The target was a helix-turn-helix transcriptional regulator from Coprobacillaceae: MSSKKLPLITLRKTRLKNNLRQKDIAYVLGCTTQYYSQLERGINVLSYDYATRLALMFNTTPDELFFEEYKKVYIKM

The starting antibody Fv, numbered sequentially along each chain (H: heavy, L: light; target residues unprefixed), was: VH: QVQLQESGPGLVKPSQTLSLTCTVSGYSIYLVYPWNWIRQHPGKGLEWIGYIFFEVLTYYNPSLKSRVTISRDTSKNQFSLKLSSVTAADTAVYYCARSSSDYYYWGQGTLVTVSS VL: DVVMTQSPLSLPVTLGQPASISCRSSQSSPDENRNQRLEWFQQRPGQSPRLLIYGVSNRYSGVPDRFSGSGSGTDFTLKISRVEAEDVGVYYCYQKSYDLYTFGQGTKLEIK

In silico complex, binder last:
Amino acid sequence: MSSKKLPLITLRKTRLKNNLRQKDIAYVLGCTTQYYSQLERGINVLSYDYATRLALMFNTTPDELFFEEYKKVYIKM
Amino acid sequence: QVQLQESGPGLVKPSQTLSLTCTVSGYSIYLVYPWNWIRQHPGKGLEWIGYIFFEVLTYYNPSLKSRVTISRDTSKNQFSLKLSSVTAADTAVYYCARSSSDYYYWGQGTLVTVSS
Amino acid sequence: DVVMTQSPLSLPVTLGQPASISCRSSQSSPDENRNQRLEWFQQRPGQSPRLLIYGVSNRYSGVPDRFSGSGSGTDFTLKISRVEAEDVGVYYCYQKSYDLYTFGQGTKLEIK
Repeated sequence: MSSKKLPLITLRKTRLKNNLRQKDIAYVLGCTTQYYSQLERGINVLSYDYATRLALMFNTTPDELFFEEYKKVYIKM
Repeated sequence: QVQLQESGPGLVKPSQTLSLTCTVSGYSIYLVYPWNWIRQHPGKGLEWIGYIFFEVLTYYNPSLKSRVTISRDTSKNQFSLKLSSVTAADTAVYYCARSSSDYYYWGQGTLVTVSS
Repeated sequence: DVVMTQSPLSLPVTLGQPASISCRSSQSSPDENRNQRLEWFQQRPGQSPRLLIYGVSNRYSGVPDRFSGSGSGTDFTLKISRVEAEDVGVYYCYQKSYDLYTFGQGTKLEIK
């Protein structure tokens, strides 16, 4: 299976639902806008730390925010 | 279901600080939506004051930003408005409101009168 | 800063007739998908404002289909196809820039 980047679509939709820019999320996380953008676009690896912090930020779990998209890819393997 | 209730003094003297609290019920103690303060001055329409997202991200109406602070208290599931150096021009009905694309809740509003 | 200008400010309407309210923004505020972040609110006498339209043209849950929104760029319109007695109130447009939310002055709709 290719290790191609997987955009974090649920995260992006959740951010947009709240009328927030990537820079707004980056500010709350304490990272650069570029780094957050790369997380959201699947360019940089999502660490468990960031997955947990983003999930708490949106009152949900890492599984609900991230796992469903990755599950589709890995279950086919 | 989500409910919002404004509370605070209805009368404030000029030059003092107006202080209001919005209590959120029917939802998690993590206030994940942008939480807004909006006011309606007699003879004028609605005016957006500002919002807070999570604990740290705030945006304020530029016309008020030098006098306004919005904060939240996660332990009480509340967020608050402080407006300093008030004048009669700050007399208004104050609303708290949740901002999200498909889910809007407004409090009932509380009248704050600034009178000497 | 953003200024939202509504027209007309007072709108007397005969029951059953259409009504139209314009809103002009001094600055366009599209999101990253080029969607305009423009909303319409209704405030009935003695009540808190309620959302009618979000995202320019999407009716909020429970809003009758006689209400519709349209527009693009800086020019937006709320239409009521047939005014009913319960439509009396003040209507506001509201632009949600990311860091600045701005209401129009309001349009008072009355039955003549």

All structures and effects on binding were computed, not measured.

The H:V32G/L:R37F mutant was predicted to bind worse than the starting sequence. In CDR-H1, H:V32 had rested against M57, F58 and N59, whereas glycine made a backbone hydrogen bond to N18. In CDR-L1, phenylalanine replaced a hydrogen bond to N19 with packing, and L:E32 lost its salt bridge to R12. Neither mutation could be blamed individually.

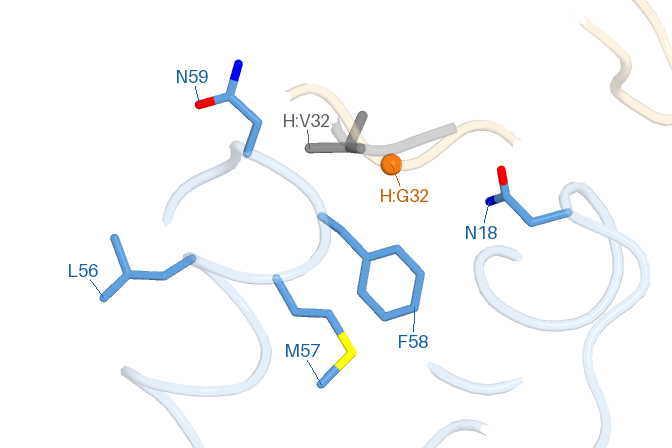
H:V32G is shown near target N18, M57, F58 and N59, with the old side chain gray, the new one orange and target residues blue. In every panel, a dashed line is a polar contact in that particular model; only those that persist from model to model count as bonds in the text.

For H:V32G alone, the computed effect on binding was positive, and this mutant became the parent sequence. Glycine formed a backbone-to-backbone hydrogen bond with M57, while H:L31 gained packing against L56 and N59. Removing the branched side chain probably let the loop settle against the helix. The comparison implicated L:R37F in the previous loss, at least in that background.

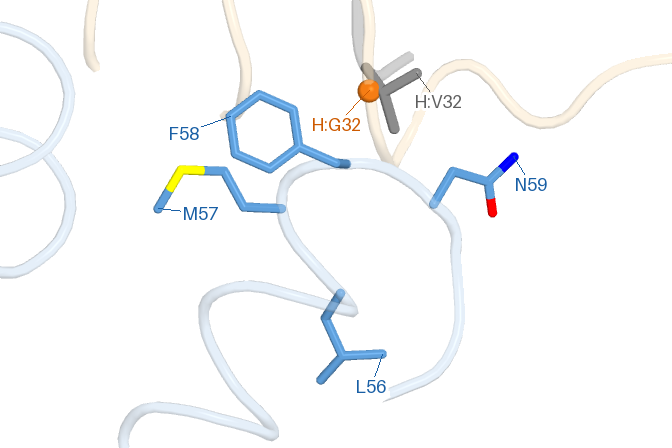
H:V32G is shown beside target L56, M57, F58 and N59.

With L:Y98R included, the binder was expected to fall far short of the parent sequence. This CDR-L3 tyrosine had lain across the target loop at N19, L20 and R21. Arginine touched only R21, and L:K96 lost its backbone hydrogen bond to N19. A broad ring presumably suited this loop better than a flexible side chain sharing R21's positive charge.

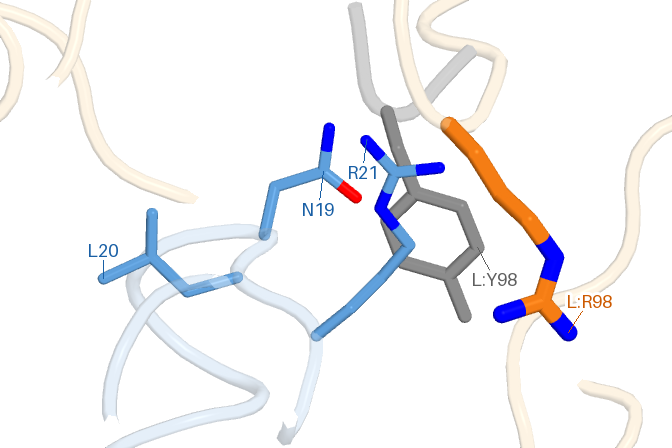
L:Y98R is shown with target N19, L20 and R21.

The L:S97G mutant brought neither gain nor loss in predicted binding and was set aside. This CDR-L3 residue bonded to N19 through its backbone, which glycine could also do. The serine side chain seemed dispensable, although the neighboring bond from L:K96 disappeared.

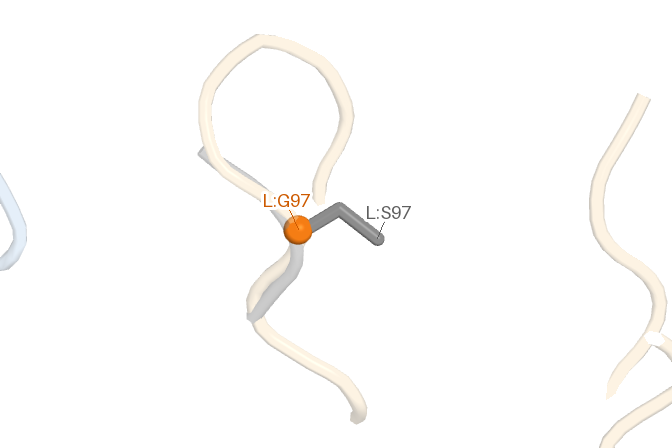
L:S97G is shown, with no target residue close enough to be drawn.

Comparing H:G32L with the parent sequence gave a strongly negative result for computed binding. Leucine kept the backbone bond to M57 and added packing against V28, M57 and F58. However, H:L31 lost contact with L56, H:F53 with F58, and H:F54 with M57. Bulk here apparently gained contacts at its neighbors' expense.

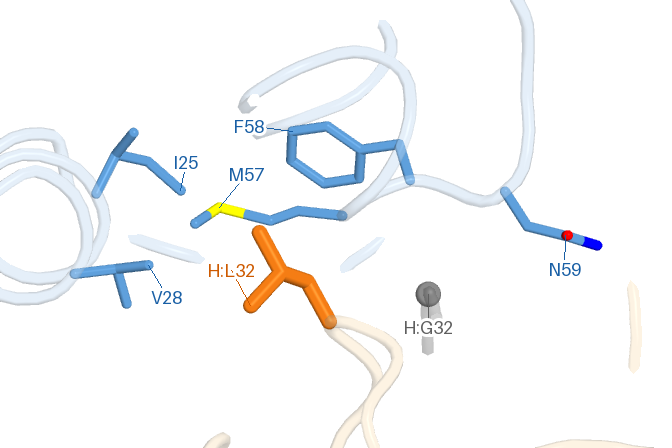
H:G32L is shown among target V28, M57, F58 and N59.

Carrying H:S28Y, H:V56F, H:L57Y and H:D102N, the binder was expected to perform far worse than the parent sequence. In CDR-H2, H:V56 and H:L57 had packed against Y27, the leucine also reaching D24; the other two positions contributed little or no contact. Larger rings may have crowded that helix, but no reliable bound structure emerged to test this.

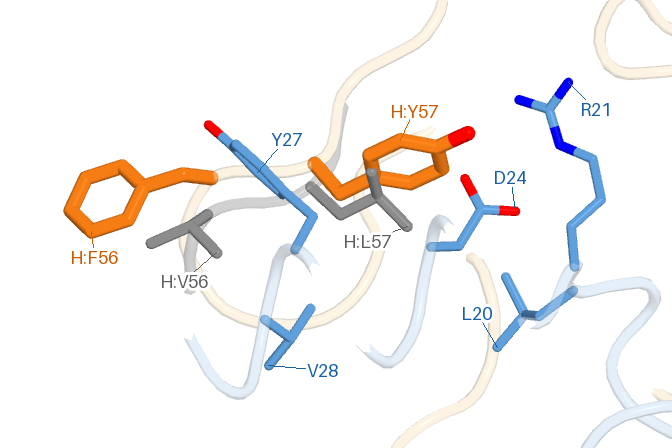
H:L57Y and H:V56F are overlaid on the earlier design's pose near target D24, Y27 and V28.

The H:Y51F/L:K96H mutant was predicted to bind far worse. Phenylalanine packed against L20, which the tyrosine had only grazed, and histidine in CDR-L3 added packing and another hydrogen bond at N19. Meanwhile, L:R37 and L:S97 lost their bonds to N19, and H:L57 left Y27. The new contacts may have disturbed better ones, though neither mutation was tested alone.

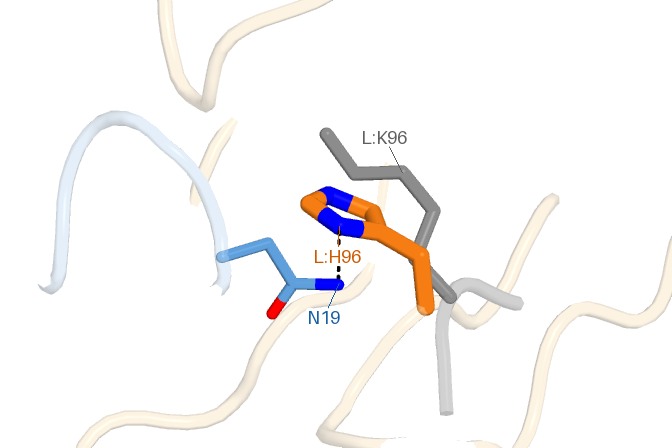
L:K96H is shown beside target N19.

For H:P34F, H:F54A, L:R34G and L:N35D together, the computed effect on binding was positive, giving a new parent sequence. In CDR-H1, phenylalanine kept proline's contact with N18 and reached the hydrophobic L20. In CDR-H2, alanine retained V28 but gave up M57. Neither light-chain position contacted the target steadily before or after, although L:D99 gained a salt bridge to R21. Covering L20 plausibly helped, but credit belonged to the set.

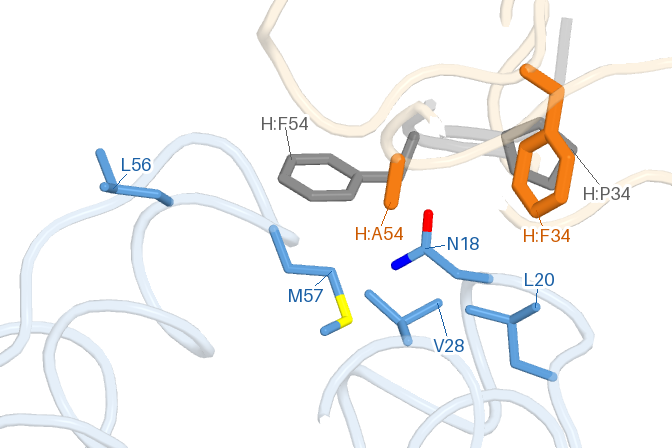
H:F54A and H:P34F are shown with target N18, L20, V28 and M57.

With H:Y27D and H:Y33G, the binder was expected to track the parent sequence closely, and neither was retained. Both CDR-H1 tyrosines had touched N59, H:Y27 only faintly; aspartate made no steady contact, and glycine merely brushed M57 and N59. A new salt bridge from H:D102 to K17 may have offset this and the loss of hydrogen bonds to N19.

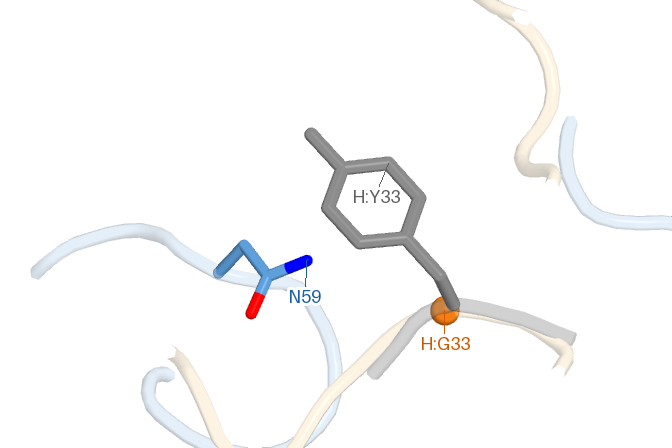
H:Y33G is shown near target N59.

The H:G32Y/H:Y33Q/H:F53A/H:V56I mutant was predicted to bind far worse and could not be placed reliably on the target. The original residues had bonded to M57 and N59 (H:G32) and packed against N59 (H:Y33), L20, V28 and M57 (H:F53), and Y27 and V28 (H:V56). Bulk at H:32 and removal of the H:F53 ring from a hydrophobic patch were plausible but unseparated causes.

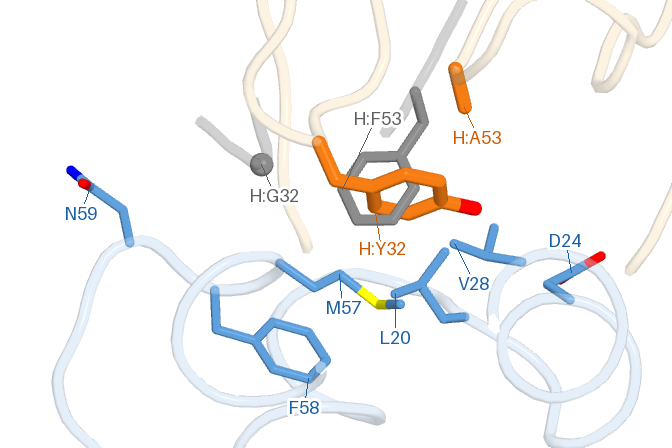
H:G32Y and H:F53A are shown near target L20, V28, M57, F58 and N59.

Comparing L:D31N/L:R37F with the parent sequence gave a positive result for computed binding, and both CDR-L1 mutations were carried forward. Aspartate had made no steady contact, whereas asparagine, whose amide can donate a hydrogen bond, bonded to the L16 backbone. Phenylalanine gave up arginine's bond to N19 but packed against K17 and N19. L:N33 shifted from R12 to L16, and L:D99 lost its salt bridge. Since L:R37F had earlier accompanied a loss, its value probably depended on the surrounding sequence.

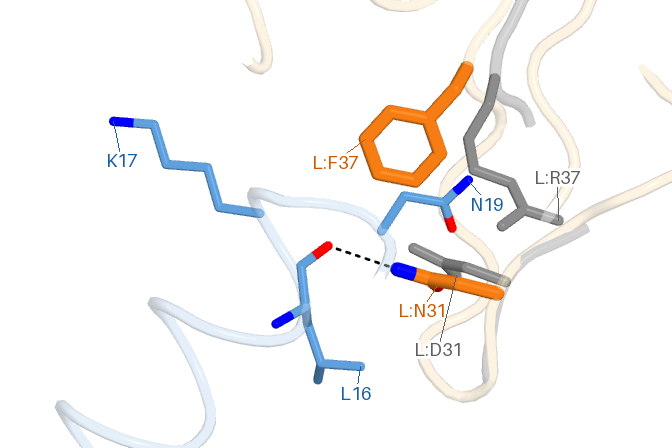
L:R37F and L:D31N are shown with target L16, K17 and N19.

With L:D99Q included, the binder was expected to underperform the parent sequence. Both residues only grazed R21 from CDR-L3, so the contacts did not explain the result. Loss of a longer-range attraction between aspartate and arginine was one possibility.

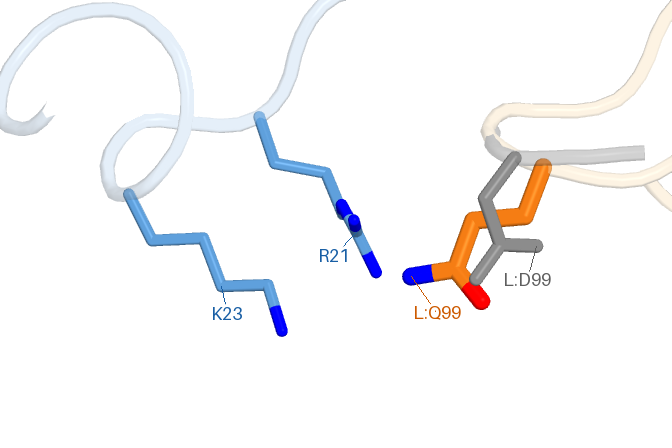
L:D99Q is shown near target R21 and K23.

The H:L31F/H:Y33N/L:N31D/L:K96N mutant was predicted to bind far worse, with no dependable model of the complex. H:L31 had packed against L56, H:Y33 had brushed N59, L:N31 had bonded to the L16 backbone, and L:K96 had bonded to N19. Restoring aspartate probably removed the L16 bond, but the individual costs remained unknown.

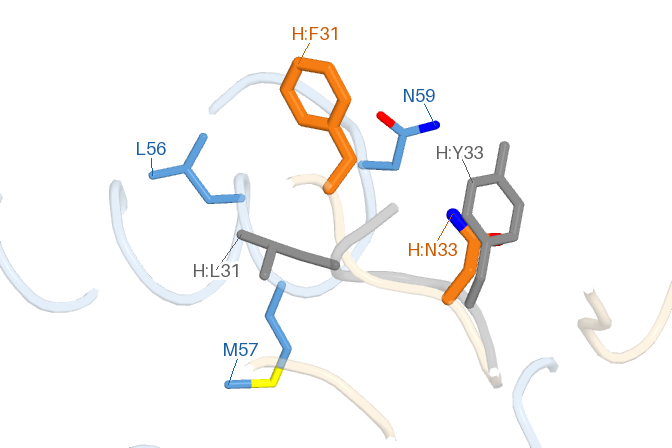
H:L31F and H:Y33N are shown near target L56, M57 and N59.

For H:V56L with H:L57Q, the computed effect on binding was strongly negative, and the bound structure was again uncertain. Valine had packed against Y27 and V28, and leucine against D24 and Y27. Together with the aromatic replacements tried earlier, this suggested that the helix favored a particular aliphatic shape, although neither position was changed alone.

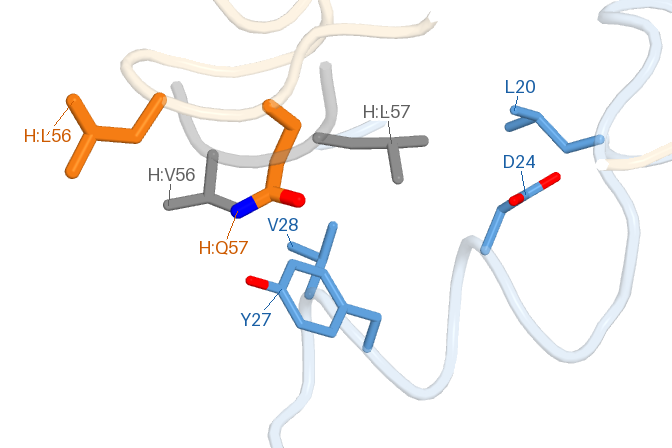
H:L57Q and H:V56L are shown beside target D24, Y27 and V28.

With L:Q36A, the binder was expected to match the parent sequence closely, and the mutation was not adopted. Neither side chain made steady target contact from CDR-L1, so shortening it probably left the interface undisturbed.

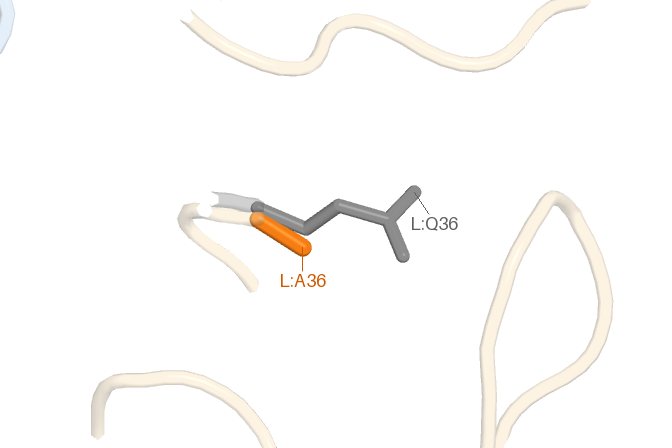
L:Q36A is shown, with no target residue near enough to be drawn.

The L:S29V/L:N33D/L:F37Y/L:Y60F mutant left predicted binding essentially unchanged and was set aside. L:D33 exchanged packing on L16 for a salt bridge to R12. L:Y37 left K17, kept N19, and both packed against L16 and bonded to its backbone, while L:N31 lost its own bond there. The other two positions made no steady contact. The new interactions seemed to replace old ones rather than add to them.

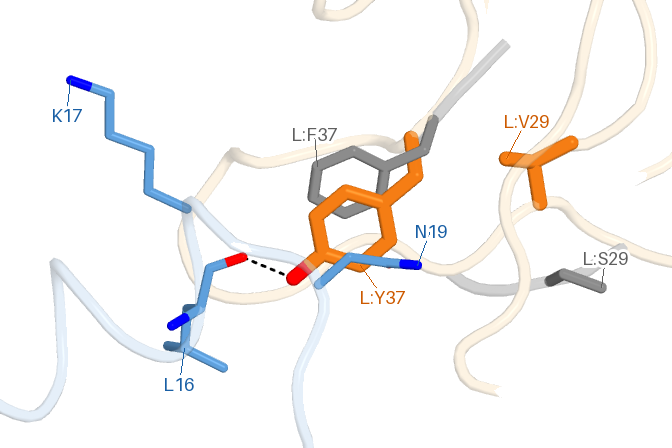
L:F37Y and L:S29V are shown with target L16, K17 and N19.

The best design therefore carried H:V32G, H:P34F, H:F54A, L:D31N, L:R34G, L:N35D and L:R37F. It was predicted to bind far better than the starting antibody, with moderate confidence in the modelled interface.

Its sequence was: VH: QVQLQESGPGLVKPSQTLSLTCTVSGYSIYLGYFWNWIRQHPGKGLEWIGYIFAEVLTYYNPSLKSRVTISRDTSKNQFSLKLSSVTAADTAVYYCARSSSDYYYWGQGTLVTVSS VL: DVVMTQSPLSLPVTLGQPASISCRSSQSSPNENGDQFLEWFQQRPGQSPRLLIYGVSNRYSGVPDRFSGSGSGTDFTLKISRVEAEDVGVYYCYQKSYDLYTFGQGTKLEIK

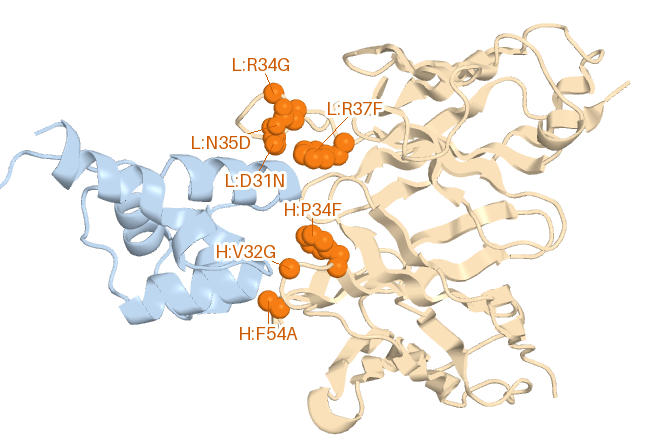
The final complex is shown with the target pale blue, the binder pale orange and side chains differing from the start as orange spheres.

On the heavy chain, the predictions favored glycine at H:32, bonded backbone-to-backbone with M57 and flanked by H:L31 against L56. Aromatic H:F34 and H:F53 covered L20, the latter also reaching M57. Aliphatic H:A54, H:V56 and H:L57 lined the helix bearing D24, Y27 and V28, while H:Y59 hydrogen-bonded to R21 and D24.

On the light chain, they favored an aromatic ring at L:98 across N19 to R21, backbone bonds to N19 from L:96 and L:97, and an acid at L:99 near R21. L:E32 paired with R12 and R15, and the hydrogen-bond donor L:N31 at L16 was favored together with an aromatic residue at L:37. The predictions argued most directly against bulk at H:32, arginine at L:98 and glutamine at L:99. Evidence from combined mutations also discouraged reshaping the H:V56/H:L57 pair or adding contacts that displaced existing ones.